Designing a minibinder for an arginine-rich site on RNA 2',3'-cyclic phosphodiesterase

This site on the RNA 2',3'-cyclic phosphodiesterase from Zetaproteobacteria poses a mixed chemical problem. Flexible, positively charged arginines lie among aromatic rings and prolines, so a binder has to accommodate charged and nonpolar surfaces side by side. All structures and binding outcomes described here are computed, and none has been measured experimentally.

Target sequence: MRLFAGIELPSNITDQLTLWWESERGYLDPDHWRPVAPHLWHLTLAFYGEVSGGDVDDLAEELAECSRNAKALTLKTGNFGFFPRASKPRVFWVGVDEAGDGDGLKHLARCCRRAGHATVRKRTATEAPFRGHITVARVRGHAALPDMEQLQMMADVPVLDWGVQRINLYQSILRPEGPQYRRLETFELNGSSNRTRGKYV

Starting minibinder: MEKIKLNKKQIESLFEWILDFVDEEIRDGRVPFKTLDSKELFIKYVRSIAKDILEAYVNSPADEEDLEILLKMVLKDFGVSL

Modelled complex:
């Protein structure tokens, strides 16, 4: 199973970002950019790649430990950007940061990454920086340079914030119409909540 | 002068970024099955991503020694040897 840990967006946040995206998406040439459907929008904390069924429970127990040691978060939207960079883009994204300049999101993401290294990838975790983002669109085929003059005309992402009380373990399932994310488990933040077995997303 | 050699912390950060990028593209079905099924095509694909990310990080043409180090690290995580 191909697994990742992530944070779901509340519907009101998704709806507001969708209004902005629908207003601004004309600045990205649809021949070169494929939108991500808004119901797939999320914040990824860690990727696990291909995980055997025997390792899933061990991974979930490590994630439960991460959530037990983390407080509930307040997240906010940042500016849009490109990965790996605007001069050679492959991904168009909206930034996500912790409100109030806390380190709780960064620490949670590092813990989720270490959980994967301890169980699936069997190597020492690194202290690599975490860059919170929501992927909104991807390049079709060959990367095309965005028109920098057109990008300067895009409206800023609306400043939104929301509370986060849980993280999820997802399975990515490839379908003809695009990826489907199946929520396998939910983990409550701030230490004392029991694990909740997942359901389809 | 220092643009030629990355320190251990920089190499580890770039490795994680390249790995996360490749994982995301595979998760979202952007990597053709033919590329996933061929060692040669997968190595070429990963090298392309590693080069793009390394060049974005250093804001200059990629150093071939650093690129090969990063490529080996990412491929090992996928169980692929050069």
């Amino acid at each position: 199973m191909r697994l990742f840990a992530g944070i779901e967006l509340p519907s009101n946040i998704t709806d507001q970002l969708t209004l902005w995206w629908e207003s601004e998406r004309g600045y990205l040439d649809p021949d070169h950019w494929r939108p991500v459907a808004p119901h797939l929008w999320h914040l990824t904390l860690a990727f696990y790649g291909e995980v055997s069924g025997g390792d899933v429970d061990d991974l979930a127990e490590e994630l439960a430990e991460c959530s037990r040691n983390a407080k509930a978060l307040t997240l906010k939207t940042g500016n849009f950007g490109f990965f790996p960079r605007a001069s050679k883009p492959r991904v168009f994204w909206v930034g996500v940061d912790e409100a109030g300049d806390g380190d709780g999101l960064k620490h949670l993401a590092r813990c989720c990454r270490r959980a994967g290294h301890a169980t699936v990838r069997k190597r020492t975790a690194t202290e690599a920086p975490f860059r919170g983002h929501i992927t909104v669109a991807r390049v079709r085929g060959h990367a095309a340079l965005p028109d920098m003059e057109q990008l300067q005309m895009m409206a800023d992402v609306p400043v939104l914030d929301w509370g986060v009380q849980r993280i999820n373990l997802y399975q990515s399932i490839l379908r003809p119409e695009g990826p489907q994310y199946r929520r396998l488990e939910t983990f409550e933040l701030n230490g004392s909540s029991n694990r909740t077995r997942g359901k389809y997303v | 002068m220092e643009k030629i050699k990355l320190n251990k912390k920089q190499i580890e950060s770039l490795f994680e970024w390249i790995l996360d990028f490749v994982d995301e593209e595979i998760r979202d079905g952007r990597v053709p099955f033919k590329t996933l099924d061929s060692k040669e095509l997968f190595i070429k694909y990963v090298r392309s991503i590693a080069k793009d990310i390394l060049e974005a990080y250093v804001n200059s043409p990629a150093d071939e020694e650093d690129l090969e180090i990063l490529l080996k690290m990412v491929l090992k995580d996928f169980g692929v040897s050069l």

The binder's first helix makes most of the contacts, with support from the third and fourth. Each trial modifies the baseline, meaning the best design so far, and is judged against it.

Trial 1 changes aspartate 23 to asparagine in the first helix. The aspartate lies against target Phe47 and forms salt bridges with target Arg2 and Arg121. The substitution is expected to enhance affinity greatly and enters the baseline. Asn23 keeps the Phe47 contact but neither salt bridge. Possibly, shielding a charge from water beside that ring costs more than the bridges repay.

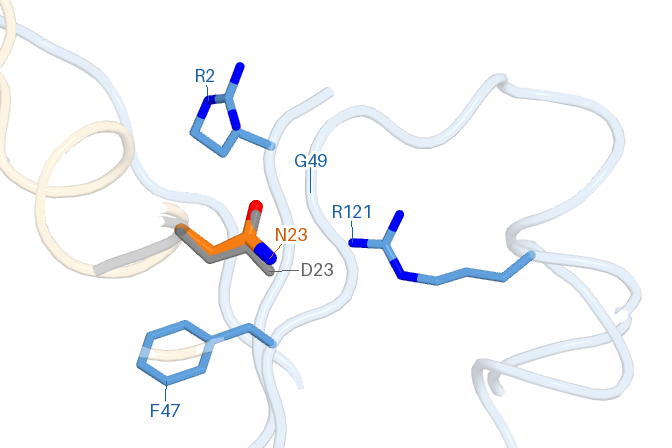
Aspartate 23 to asparagine near target Arg2, Phe47 and Arg121, with the old side chain gray, the new one orange and target residues blue. In every panel, a dashed line is a polar contact in that particular model; the discussion ignores those that don't recur across predictions.

Trial 2 combines isoleucine 26 to tyrosine with aspartate 28 to tryptophan, both in the first helix. Ile26 touches target Arg2, while Asp28 pairs with target Arg138, touches Pro179 and hydrogen bonds to Tyr181. Together they are expected to reduce affinity sharply. Tyr26 still meets Arg2, and Trp28 reaches additional target residues, Val36 and Leu40, but loses the salt bridge and hydrogen bond. Extra packing may be a poor replacement for these, although neither substitution is tested alone.

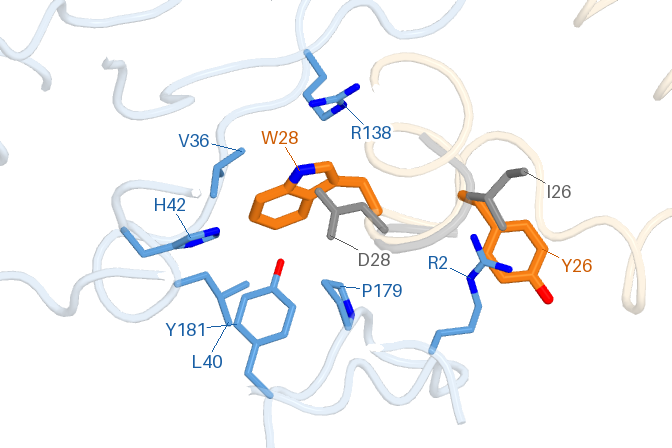
Isoleucine 26 to tyrosine and aspartate 28 to tryptophan, with target Arg2, Arg138, Pro179 and Tyr181.

Trial 3 changes asparagine 23 to valine, at the contact with target Phe47. This is expected to reduce affinity greatly, and the binder cannot be placed reliably. Valine's branched, nonpolar side chain may suit both the helix and its polar surroundings poorly, so removing the charge is evidently not enough.

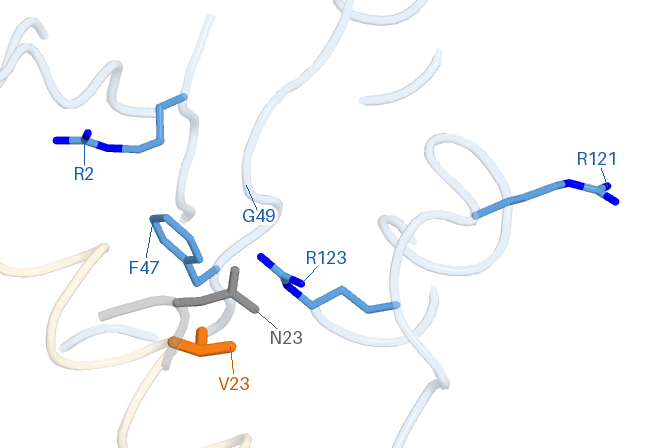
Asparagine 23 to valine, with target Arg2, Phe47 and Arg121.

Trial 4 changes alanine 56 to glutamine in the third helix, where the alanine rests against target Pro84 and Arg85. A large reduction in affinity is expected, with no dependable bound arrangement. There may be too little room against this target loop for a longer side chain.

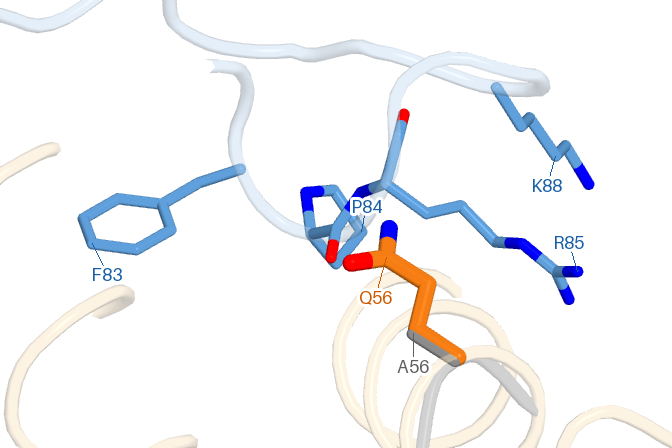
Alanine 56 to glutamine, overlaid on the earlier pose beside target Pro84 and Arg85.

Trial 5 pairs phenylalanine 15 to tyrosine with aspartate 28 to valine. Phe15, in the first helix, touches target Arg123, and Asp28 engages target Arg138, Pro179 and Tyr181. The pair is expected to reduce affinity steeply, and the binder's position becomes uncertain. Losing the aspartate's polar contacts is again plausible as a cause, but the tyrosine could contribute.

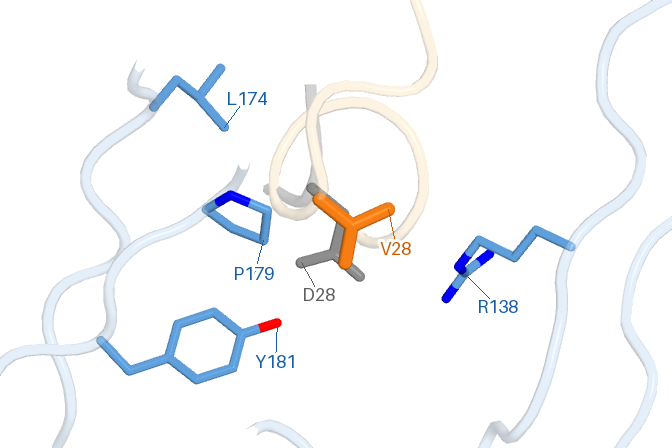
Aspartate 28 to valine, with target Arg138, Pro179 and Tyr181.

Trial 6 changes aspartate 52 to alanine in the third helix. The aspartate forms salt bridges with target Lys88 and Arg90. The substitution is expected to reduce affinity greatly. Ala52 only grazes target Pro84 and Arg90, and binder Ile49 loses its Arg90 contact too, suggesting that the acid helps hold this helix against the basic patch.

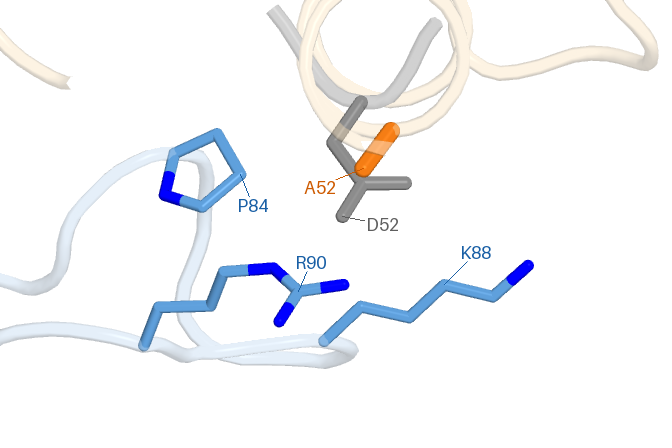
Aspartate 52 to alanine, with target Pro84, Lys88 and Arg90.

Trial 7 makes two first-helix substitutions, aspartate 20 to valine and arginine 27 to valine. Asp20 touches target Phe47 and pairs with Arg113. Arg27 lies against target Phe4, Phe47, Ser172 and Tyr181 and hydrogen bonds to His42 and Thr44. The combination is expected to reduce affinity strongly. Both valines retain some packing, but the links to Arg113, His42, Thr44 and Tyr181 disappear. The losses at either position could be responsible.

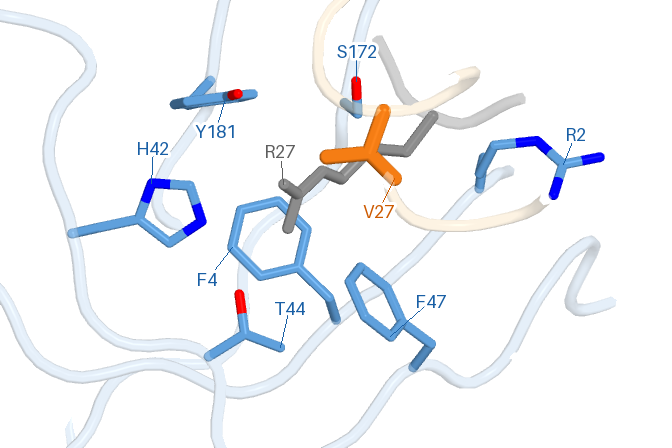
Arginine 27 to valine, with target Phe4, His42, Thr44, Phe47 and Tyr181.

Trial 8 changes glutamate 24 to serine in the first helix. The glutamate touches target Phe47, hydrogen bonds to Thr135 and forms a salt bridge with Arg138. Serine is expected to enhance affinity and joins Asn23 in the baseline. It stays against Phe47 and hydrogen bonds to Arg138. As at binder position 23, a compact neutral polar group may be easier to accommodate beside the ring.

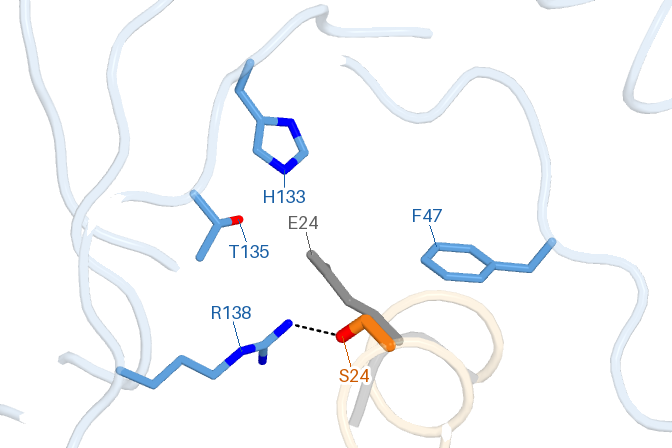
Glutamate 24 to serine, with target Phe47, Thr135 and Arg138.

Trial 9 changes tryptophan 17 to threonine, at a first-helix contact with target Pro129. This is expected to reduce affinity greatly, and no trustworthy complex emerges. Aromatic rings pack well against proline, and threonine is probably too small to supply that surface.

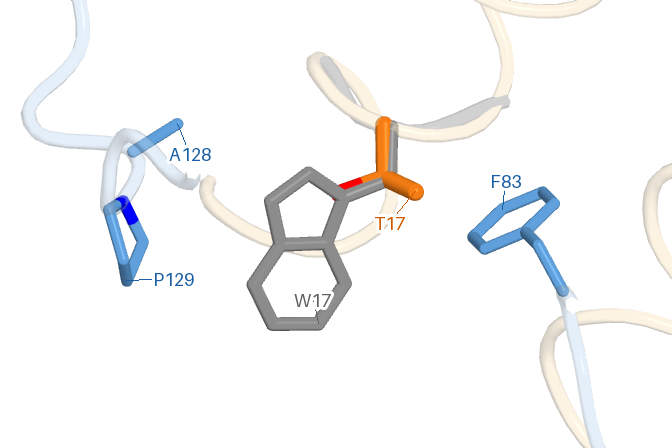
Tryptophan 17 to threonine, overlaid on the earlier pose near target Phe83, Ala128 and Pro129.

Trial 10 combines tryptophan 17 to threonine with aspartate 77 to glutamate. Trp17 meets target Pro129, while Asp77, in the fourth helix, forms salt bridges with target Arg121 and Arg123. Affinity is expected to be much reduced, and the binding geometry is unresolved. Losing the tryptophan could account for this, so little can be inferred about the glutamate.

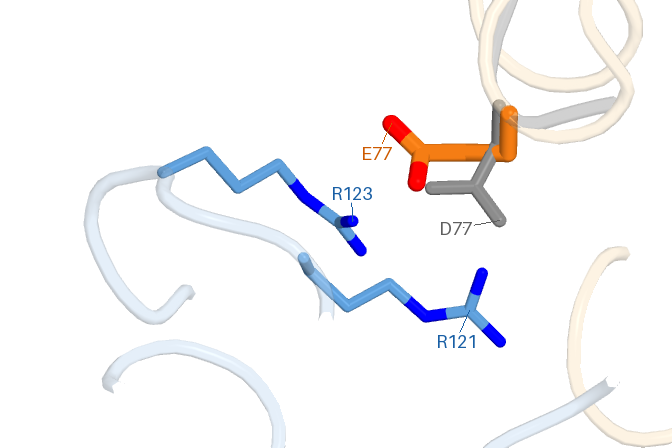
Aspartate 77 to glutamate, with target Arg121 and Arg123.

Trial 11 couples tryptophan 17 to threonine with isoleucine 49 to alanine. The old residues touch target Pro129 and Arg90, respectively. This pair is also expected to reduce affinity sharply, leaving the binder without a reliable placement. The threonine's effect obscures whatever the alanine does.

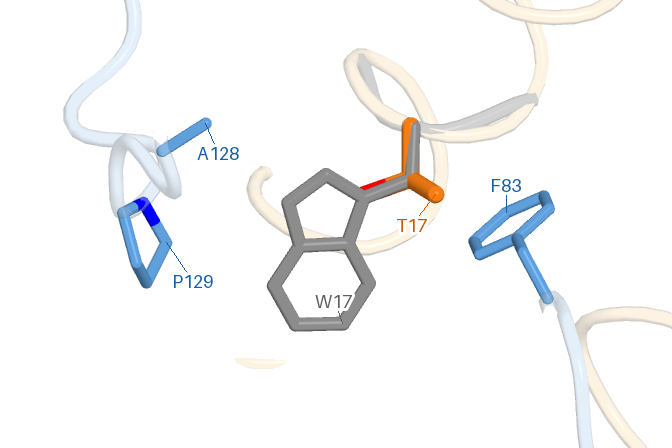
Tryptophan 17 to threonine, superimposed on the earlier pose with target Phe83, Ala128 and Pro129.

Trial 12 changes only isoleucine 49 to alanine, where the third helix meets target Arg90. Alone, it is expected to reduce affinity greatly, and the bound position is again uncertain. The isoleucine's bulk likely supports the arginine's hydrocarbon stem, and it may also stabilize the binder's fold.

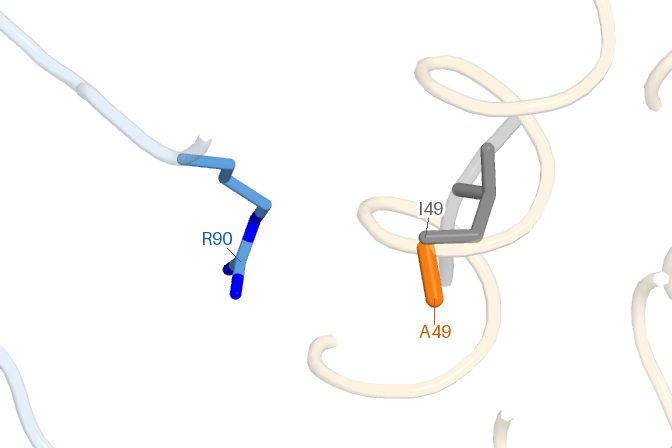
Isoleucine 49 to alanine, with target Arg90.

Trial 13 combines isoleucine 53 to tyrosine with aspartate 77 to glutamate. Ile53, in the third helix, touches target Phe83 and Pro84, and Asp77 pairs with target Arg121 and Arg123. The substitutions are expected to enhance affinity, and both enter the baseline. Tyr53 keeps only the Pro84 contact, Glu77 keeps both salt bridges, and binder Ser13 now meets target Ala128. The longer acid may reach its partners more comfortably, but neither substitution can be credited separately.

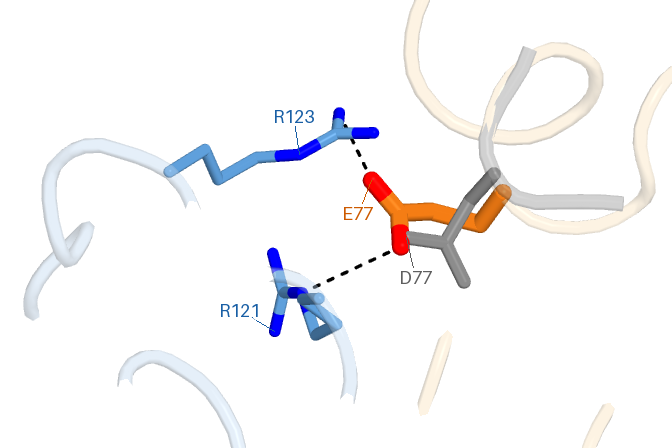
Aspartate 77 to glutamate beside target Arg121 and Arg123.

Trial 14 changes glutamate 16 to tyrosine in the first helix. The glutamate touches target Arg113 and Ala128, hydrogen bonds to His117 and Thr126, and pairs with Arg121. The substitution is expected to reduce affinity. The binder shifts, and Tyr16 lies along target Pro129, Phe130, Arg131 and His133, hydrogen bonding to His133 and the Arg131 backbone. Binder Trp17 loses its hold on Pro129. The new contacts apparently fail to make up for the old network.

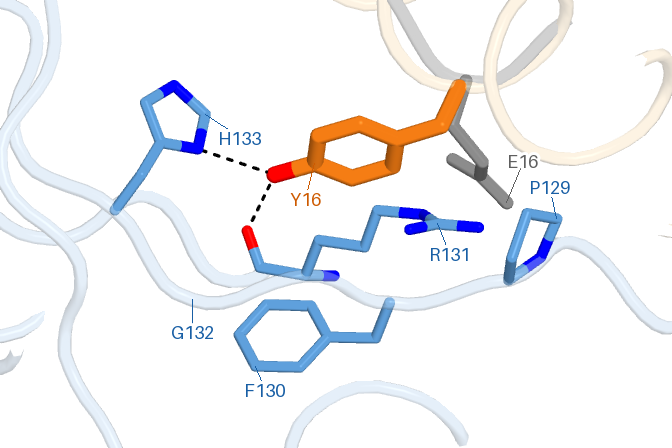
Glutamate 16 to tyrosine, with the old binder overlaid on the new pose near target Pro129, Phe130, Arg131 and His133.

Trial 15 changes arginine 27 to methionine. The arginine lies against target Phe4, Phe47 and Ser172, and in this baseline hydrogen bonds to His42, Thr44 and Tyr181. Methionine is expected to reduce affinity. It preserves the Phe4, Phe47 and Ser172 contacts but loses the others, which suggests that arginine's polar tip matters alongside its long stem.

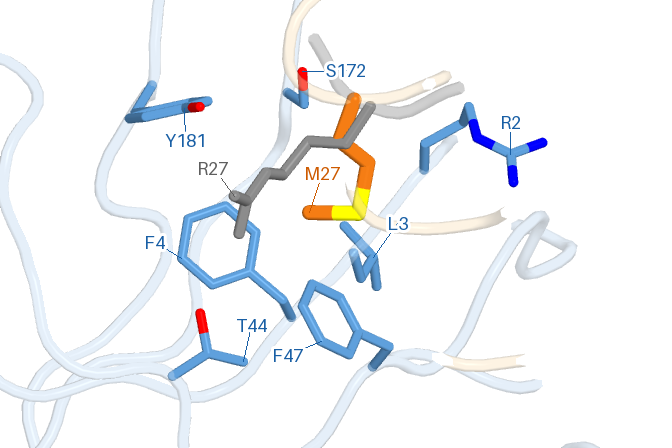
Arginine 27 to methionine, with target Phe4, Thr44, Phe47, Ser172 and Tyr181.

Trial 16 changes glutamate 77 to asparagine, at the salt bridges with target Arg121 and Arg123. A large reduction in affinity is expected. Asn77 loses both bridges and touches target Lys122 instead. Since aspartate and glutamate each make those bridges, negative charge is probably the main requirement.

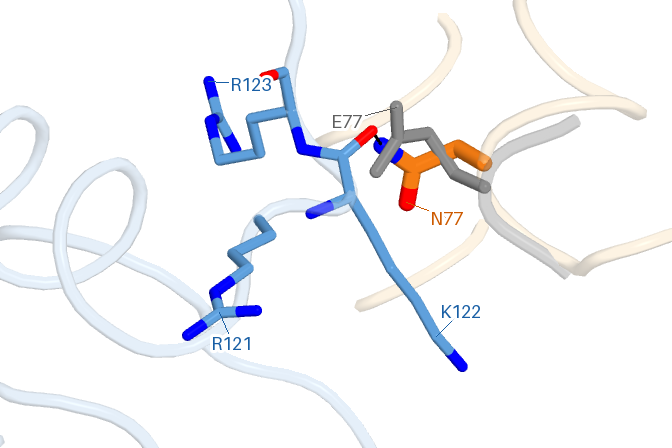
Glutamate 77 to asparagine, with target Arg121, Lys122 and Arg123.

Trial 17 changes aspartate 28 to proline, where the aspartate engages target Arg138, Pro179 and Tyr181. This is expected to reduce affinity greatly, and no reliable binding mode is found. Proline removes the carboxylate and may also distort the end of the helix.

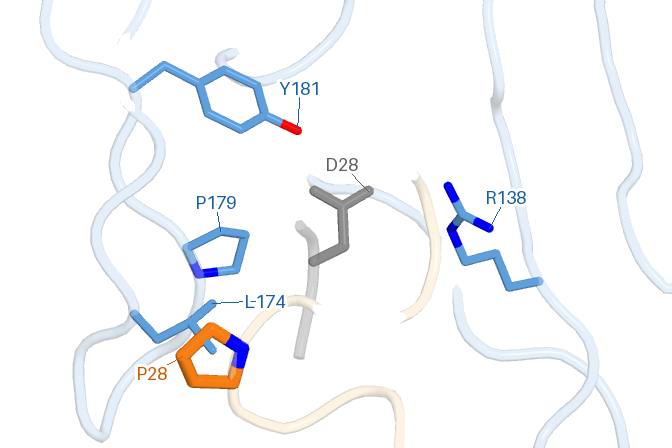
Aspartate 28 to proline, overlaid on the earlier pose near target Arg138, Pro179 and Tyr181.

The best design overall comes from trial 13 and carries Asn23, Ser24, Tyr53 and Glu77. Together these substitutions are expected to enhance affinity greatly over the start, and the interface is predicted with confidence.

Final minibinder: MEKIKLNKKQIESLFEWILDFVNSEIRDGRVPFKTLDSKELFIKYVRSIAKDYLEAYVNSPADEEDLEILLKMVLKEFGVSL

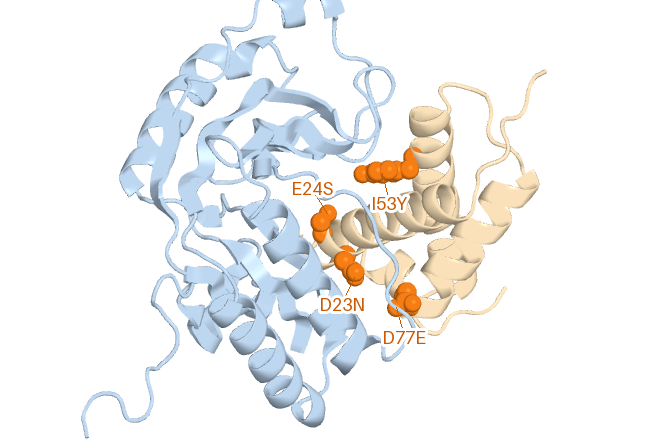
The final complex, with the target pale blue, the binder pale orange and side chains that differ from the start as orange spheres.

For this target, the predictions favor selectively placed acids. Binder Glu16 pairs with target Arg121, binder Asp28 with target Arg138, binder Asp52 with target Arg90, and binder Glu77 with target Arg121 and Arg123. Binder Asp20 pairs with target Arg113, though its contribution is never isolated. At binder positions 23 and 24, beside target Phe47, the small neutral polar residues asparagine and serine are preferred even at the cost of salt bridges.

The favored packing comes from binder Trp17 on target Pro129, binder Ile49 on target Arg90, and a small binder Ala56 against target Pro84, where binder Tyr53 also fits. Binder Arg27 supplies both length and hydrogen bonds among the target's aromatic rings. The predictions argue against shrinking binder positions 17 or 49, lengthening 56, placing valine at 23, removing the polar tip at 27, or giving up the acids at 16, 28, 52 and 77.